The surface this binder covers is a mostly helical patch on an acyl carrier protein from Actinomadura. Exposed hydrophobic side chains lie among acidic ones, alongside a serine, a tyrosine and an arginine.

The target sequence is: MDGGQAHKLVAQAIERLTPDVDLGTLDDQADLRDELALDSIDFLVFVDMIGKQVGHLIQEYDYPVLTTVGGCVDYLQEQGSGSYVHTWS

We start from this 89-residue minibinder: SRPRRRRYRAILRAMSLETAVFGLRRVFRWEASEIPDMDEARRLVDRAVRLYRSGRASDDEIIDVLVDAKEARDRARAAGKRRRRRAAQ

In silico complex, binder last:
């Protein structure tokens, strides 16, 4: 998927998690846990949403990448590298 | 709000059990650099990992241990805030 689609999916996941947040003010490099006041369970819900978009369990070593909008967008683009349509089931 | 244990339990049940168990362990390892005295919370999530890997515990048993771990983490965070506030005086 392209960066615009990935950004939209990340924004939708944040909105589902914290519907009262103004997404227009989030710096793509800011820590989502701090900016959204997420506790540890809230962050896992977010990771689970991203995992459903990529169609597999997200590995623990990728969690630090998912703490920023920019990192999430990059992750979605890399994991959606064309094989996304051919390999998930 | 006040019945947070019931809310945490429901949230953890809604995600894949593997994500709940290993994800919470990863997040607690990460949080231990910022929250002092996370030993109980980490011990409890490690117990949940062992129960999960044994194949002999029910999902509900494992989730209850994860909620206990989250509550222990919350207590450690609150205690750390009191220490920082006192030190800043």
């Amino acid at each position: 998927m392209d960066g615009g689609q990935a950004h939209k999916l990340v924004a939708q996941a944040i909105e589902r998690l914290t519907p009262d947040v103004d997404l227009g003010t989030l710096d793509d490099q800011a820590d989502l846990r701090d900016e959204l006041a997420l506790d540890s369970i809230d962050f896992l819900v977010f990771v689970d949403m991203i995992g459903k978009q990529v169609g597999h369990l997200i590995q623990e070593y990728d969690y630090p990448v998912l703490t920023t909008v920019g990192g999430c967008v990059d992750y979605l683009q890399e994991q959606g590298s064309g094989s996304y349509v051919h390999t998930w089931s | 709000s006040r019945p947070r244990r019931r809310r945490y339990r429901a949230i953890l049940r809604a995600m894949s059990l593997e994500t709940a168990v290993f994800g919470l362990r990863r997040v607690f390892r990460w949080e231990a650099s910022e929250i002092p005295d996370m030993d109980e919370a980490r011990r409890l999530v490690d117990r949940a990992v062992r129960l999960y890997r044994s194949g002999r515990a029910s999902d509900d048993e494992i989730i209850d241990v994860l909620v206990d771990a989250k509550e222990a983490r919350d207590r450690a965070r609150a205690a750390g805030k009191r220490r920082r506030r006192r030190a800043a005086q």

All the structures are computed, and every verdict on binding reflects the quality of a predicted interface, with no experiment behind it. Each mutant is made from the best design so far, the current lead, and compared with it.

## W30Y/R73K

The binder's W30, in helix 2, rests against target R33, F43 and T67, while R73, in helix 4, only grazes target S40. With tyrosine and lysine in their places, the design is predicted to bind more weakly. Y30 retains only the contact with R33, although K73 forms a hydrogen bond to S40. The smaller ring may cover too little surface, but the two effects cannot be separated. We keep the starting design.

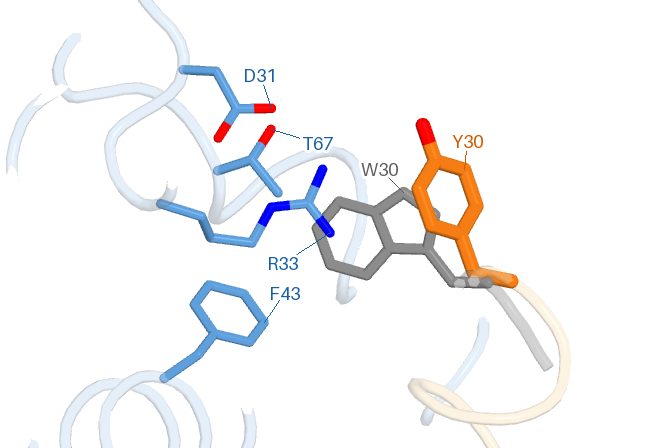
W30Y near target R33, F43 and T67, with the old side chain in gray, the new one in orange and target residues in blue. Dashes in these pictures mark polar contacts in a single prediction; the description keeps to bonds found in a majority of the models.

## A20F/K70A

A20, in binder helix 2, lies at the fringe of target L44. K70, in helix 4, forms a salt bridge with target D39 and leans on I41. The calculation strongly disfavors this pair and finds no reliable binding arrangement. Crowding at position 20 or the missing contacts at 70 could be responsible.

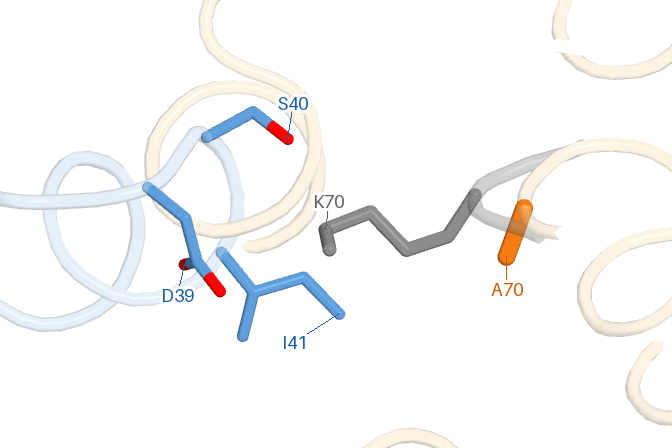
K70A beside target D39, S40 and I41, with the mutant superimposed on the earlier pose.

## R25Q

Here glutamine replaces a helix 2 arginine that forms a salt bridge with target E60. The modelled interface improves greatly, and this becomes the current lead.

Q25 has no lasting contact with the target, and binder E18 leaves target L57. The gains are elsewhere: binder Y8 now touches and hydrogen-bonds to target D39, and binder L24 reaches target S40. Perhaps releasing the salt bridge lets the whole binder settle more comfortably.

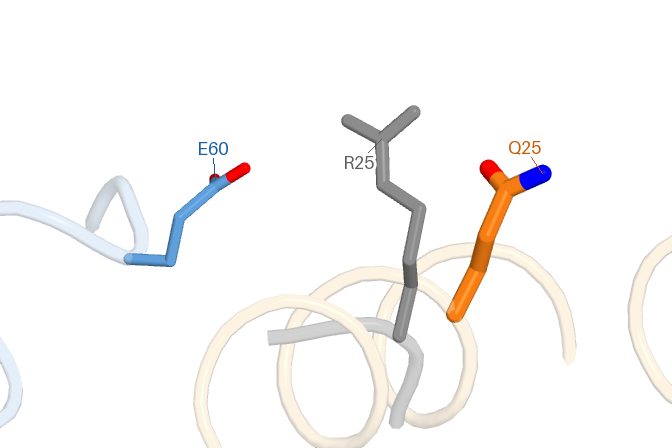
R25Q and target E60.

## V27I/W30F

In the current lead, binder V27 sits against target S40, L44 and Y63, and W30 spans target R33, F43, Y63, P64 and T67. Both replacements are conservative, and the mutant is predicted to bind much more weakly.

The binder shifts position. I27 trades Y63 for I41, F30 finds no stable partner, and binder Y8 loses target D39 and I41. This stretch of helix 2 probably depends on shape as well as hydrophobicity, though either mutation could cause the shift.

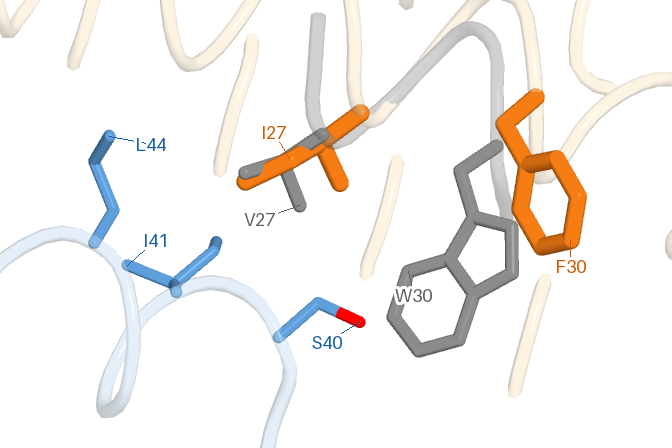
V27I/W30F near target S40, I41 and L44, with the old binder overlaid on the new pose.

## A20D/R73K

This mutant puts a carboxylate at binder A20, next to target L44, and swaps out R73, which in the current lead hydrogen-bonds to target S40. The modelled interface deteriorates sharply, leaving no trustworthy pose. A charge beside a leucine could be costly, but the lysine may contribute too.

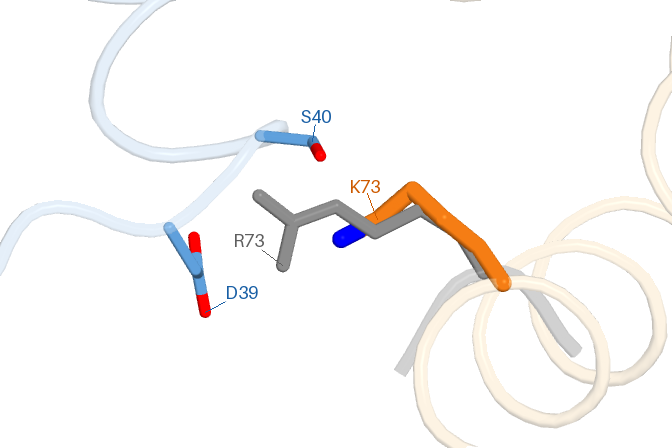
R73K near target D39 and S40, with the mutant placed on the earlier pose.

## R73K

Now we take R73K alone, keeping the positive charge on the binder residue that bonds to target S40. It is heavily disfavored by the calculation. K73 merely brushes target D39 and S40, and binder R26 loses its hydrogen bond to target Y63. Lysine could bond to S40 in the first mutant, so arginine's longer reach seems to matter in this particular arrangement.

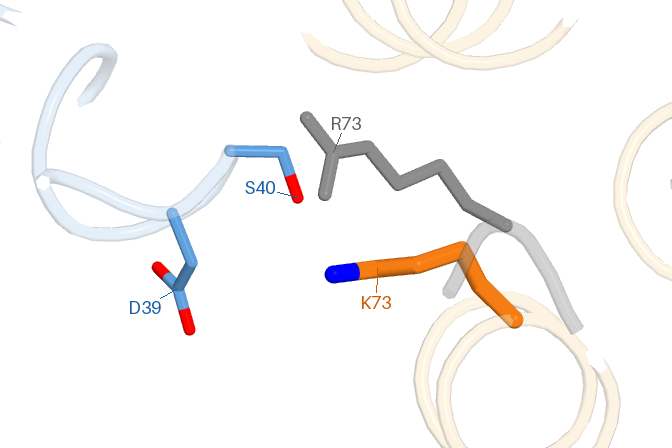
R73K with target D39 and S40.

## L12R/F28L

Binder L12, in helix 1, lies against target I41, and F28, in helix 2, skims target S40. Predicted binding is far weaker for the double mutant. R12 has no persistent contact, L28 still only skims S40, and binder L24 moves from target L44 to I41. Losing a hydrophobic partner for I41 is a plausible cause, though F28L is not ruled out.

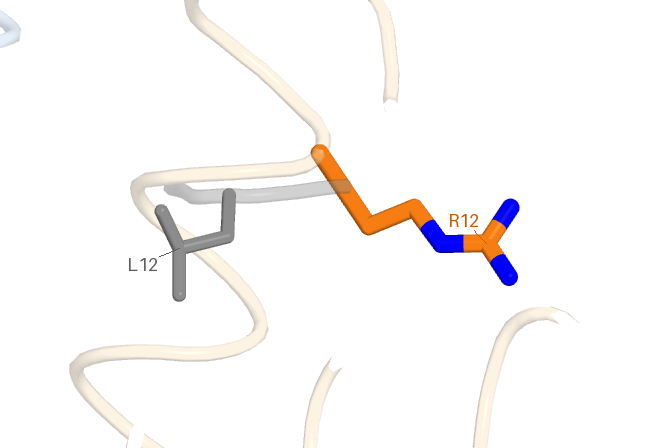
L12R, with the old binder overlaid on the new pose and no target residue near enough to draw.

## R29S

Serine replaces another helix 2 arginine that is salt-bridged to target E60. The modelled interface deteriorates badly. S29 makes no steady contact, and the gains that came with R25Q, binder Y8 on target D39 and binder L24 on target S40, disappear. A bridge to E60 from position 29 apparently supports an arrangement that a bridge from 25 does not.

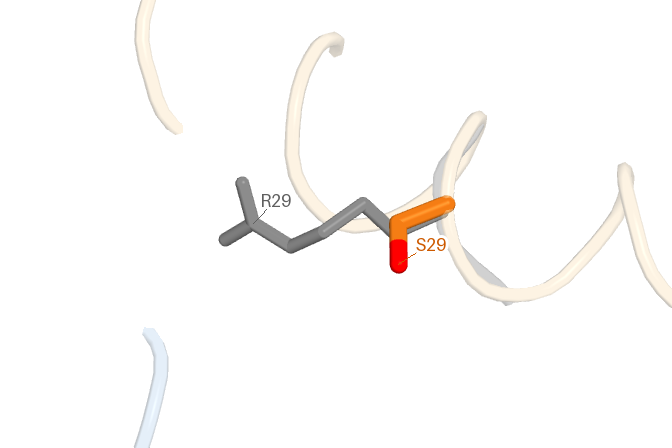
R29S, with the old binder superimposed on the new pose and no target residue within drawing range.

## I11Y/G23K

I11, in binder helix 1, touches target I41, while G23, in helix 2, lies just within reach of target L44 and Y63. The calculation strongly disfavors the combination and cannot place the binder with confidence. Both side chains grow, so crowding is a reasonable guess, especially where glycine lets a helix approach closely.

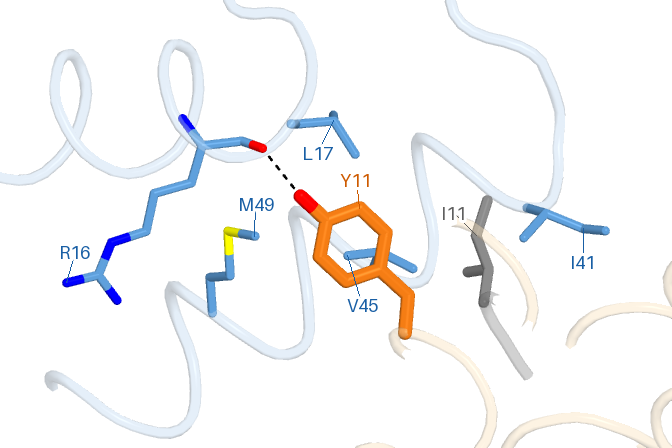
I11Y among target R16, L17, I41, V45 and M49.

## A20F/E31R

Phenylalanine returns at binder A20, beside target L44, now with a charge reversal at helix 2's E31, which hydrogen-bonds to target S40. The result is much weaker predicted binding, with no dependable pose. Every mutant enlarging A20 has ended this way, suggesting limited room, but each has carried a second mutation.

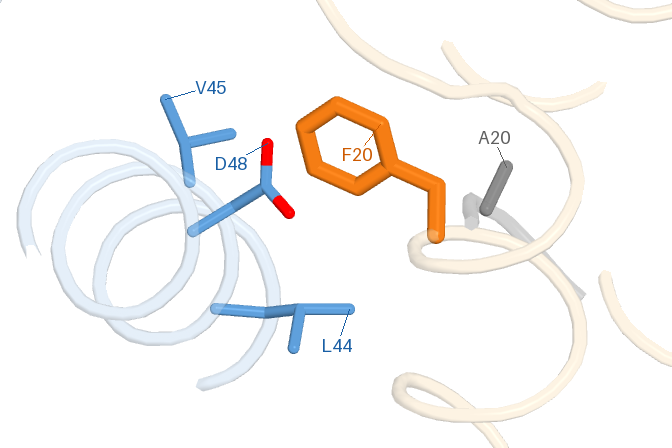
A20F near target L44, V45 and D48.

## L24Y

The binder's L24, in helix 2, nestles against target S40 and L44. With tyrosine there, the modelled interface deteriorates markedly. Y24 touches I41 and L44 but leaves S40, which also loses its hydrogen bond from binder R73. The larger ring probably disturbs the close fit around that serine.

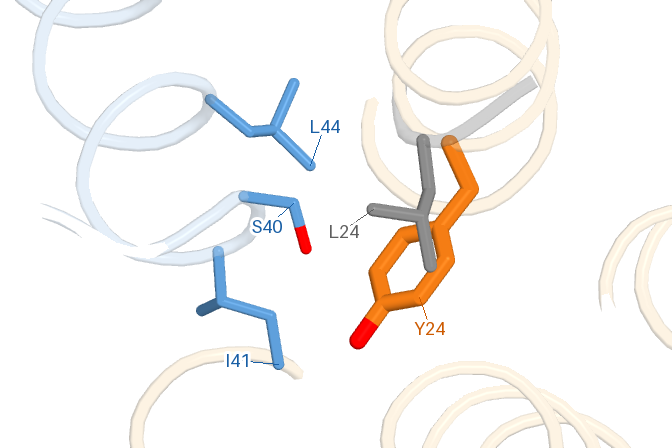
L24Y with target S40, I41 and L44.

## M15L/E31Y

M15, in the binder loop after helix 1, covers target L44 and V45, and binder E31 bonds to target S40. This pair is predicted to bind far more weakly. L15 exchanges V45 for D48, and Y31 lies against target R33 and S40 without the hydrogen bond. Binder R73 loses its bond to S40 as well. Disruption around the serine may matter, although M15L could share the blame.

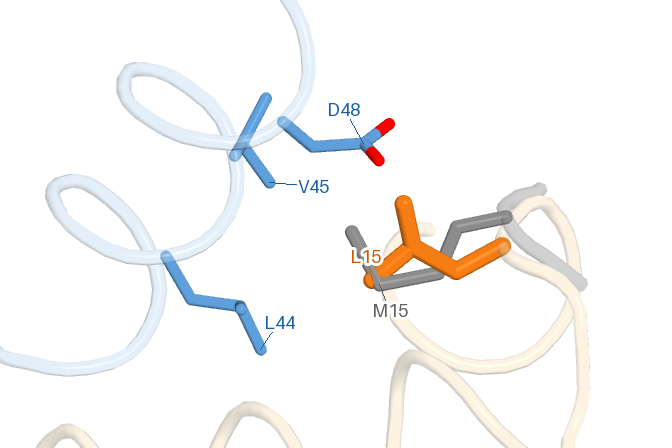
M15L beside target L44, V45 and D48.

## K70I

Binder K70 touches target D39 and I41 and pairs its charge with D39. Isoleucine in its place is strongly disfavored by the calculation. I70 keeps only I41, while binder Y8 loses both D39 and I41. A purely hydrophobic side chain seems unable to maintain the polar network here.

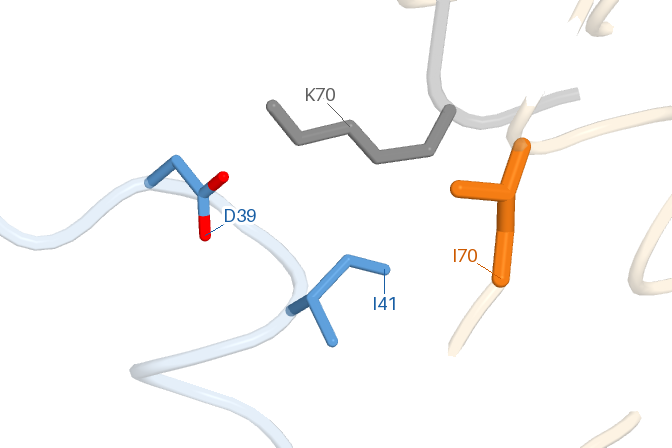
K70I with target D39 and I41.

## E34Q/K70D

This mutant alters both partners of target charges: helix 2's E34, salt-bridged to target R33, and K70, salt-bridged to target D39. It is predicted to bind more tightly and becomes the current lead, with R25Q retained.

Q34 holds R33 through a hydrogen bond. D70 sits near the like-charged D39, yet hydrogen-bonds to the backbone of target S40 and I41. These residues begin a helix, where free backbone NH groups welcome a carboxylate, an interaction unavailable to lysine, alanine or isoleucine. Binder R4 also gains a salt bridge to D39, and binder Y8 a hydrogen bond to target D42. Capping the helix may outweigh the repulsion, but neither mutation is tested alone.

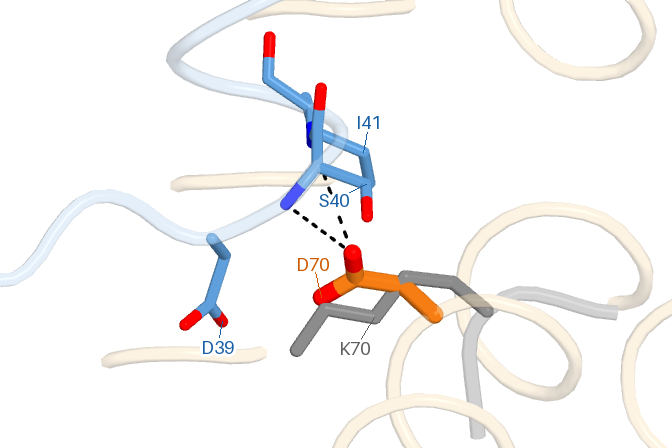
K70D with target D39, S40 and I41.

## Y8R/F28D

Y8, in binder helix 1, now hydrogen-bonds to target D39 and D42 and touches I41, while binder F28 rests on target S40. With both replaced by charged residues, the modelled interface deteriorates. R8 forms salt bridges to both aspartates, but D28 loses hold of the target and binder D70 loses its bond to the S40 backbone. The new charge pairs apparently do not make up for the losses around S40.

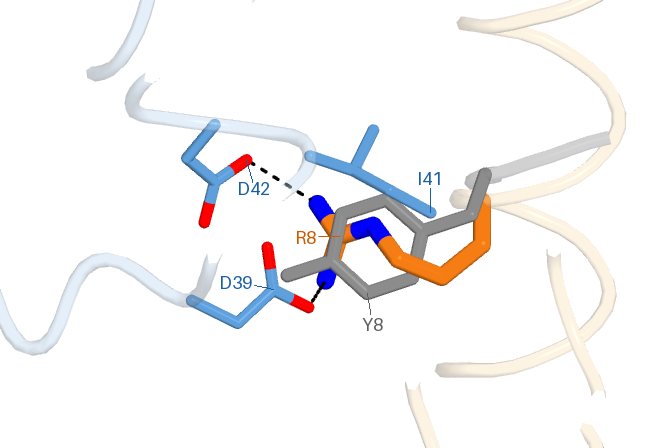
Y8R near target D39, I41 and D42.

## L24F/W30L

Binder L24 now contacts target S40 and I41, and W30 still stretches from target R33 and F43 to Y63, P64 and T67. Predicted binding becomes much weaker. The binder shifts, F24 keeps only I41, and L30 has no stable contact. This fits the earlier mutants with a ring at 24 or a smaller residue at 30, so both may contribute.

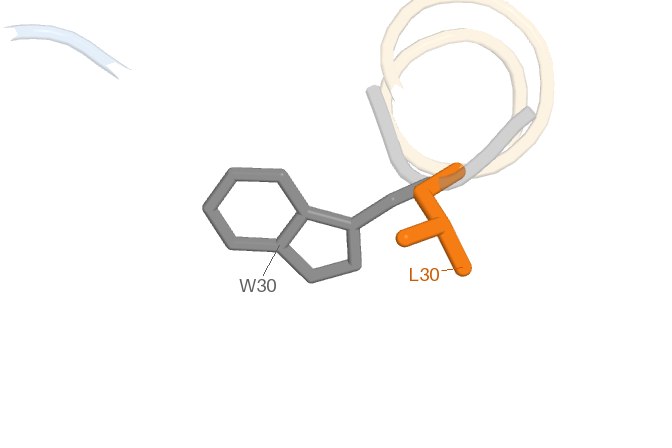
W30L, with the old binder laid over the new pose and no target residue close enough to show.

## L12Y/F28I

We revisit binder L12, against target I41, and F28, against target S40. The calculation disfavors this mutant by a wide margin and yields no convincing pose. Tyrosine may be too bulky, or isoleucine a poor substitute for the ring; without reliable contacts we cannot tell.

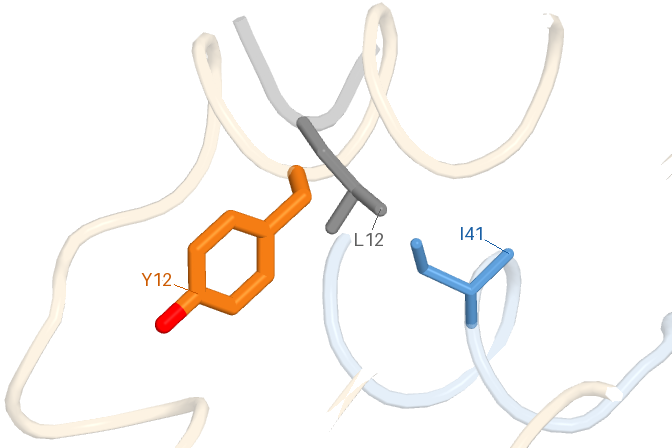
L12Y and target I41.

## R26Y/Q34W

In binder helix 2, R26 lies along target L57 and Y63, and Q34 hydrogen-bonds to target R33. With aromatics at both sites, the modelled interface deteriorates severely. Y26 touches target E60 and Y63, while W34 hardly reaches R33. Farther away, binder R4 and R7 lose their salt bridges to target D39 and D42, suggesting that the rings unsettle the fit across the interface.

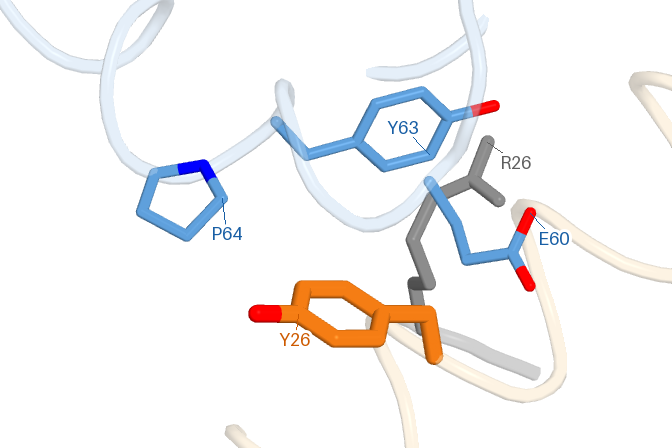
R26Y near target E60, Y63 and P64, with the old binder superimposed on the new pose.

## The design and its target

The best design overall carries R25Q/E34Q/K70D. It has a confidently modelled interface and is predicted to bind much more tightly than the starting design.

Its sequence is: SRPRRRRYRAILRAMSLETAVFGLQRVFRWEASQIPDMDEARRLVDRAVRLYRSGRASDDEIIDVLVDADEARDRARAAGKRRRRRAAQ

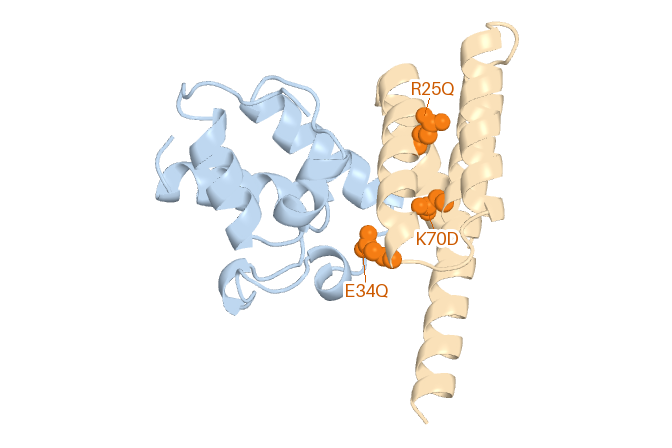
The whole final complex, with the target in pale blue, the binder in pale orange and the side chains that differ from the start as orange spheres.

The predictions favor a snug hydrophobic core over target I41, F43, L44 and Y63, supplied by binder L12, M15, L24 and V27, with the broad ring of W30 reaching to target P64 and T67. Target S40 is best served by binder E31 and R73 as hydrogen-bonding partners, with F28 alongside and D70 accepting bonds from the backbone.

Around that core, the favored design meets target D39 and D42 with binder R4, R7 and Y8, and target R33 with binder Q34. For target E60, the calculation prefers an arginine at binder position 29 and a neutral glutamine at 25, so an extra salt bridge is no guarantee of a better model.

The clearest things to avoid in these predictions are tyrosine at binder position 24, serine at 29, isoleucine at 70 and lysine at 73, each tested alone. Paired mutations also argue, less firmly, against shrinking W30, enlarging A20 or G23, and replacing L12 or F28.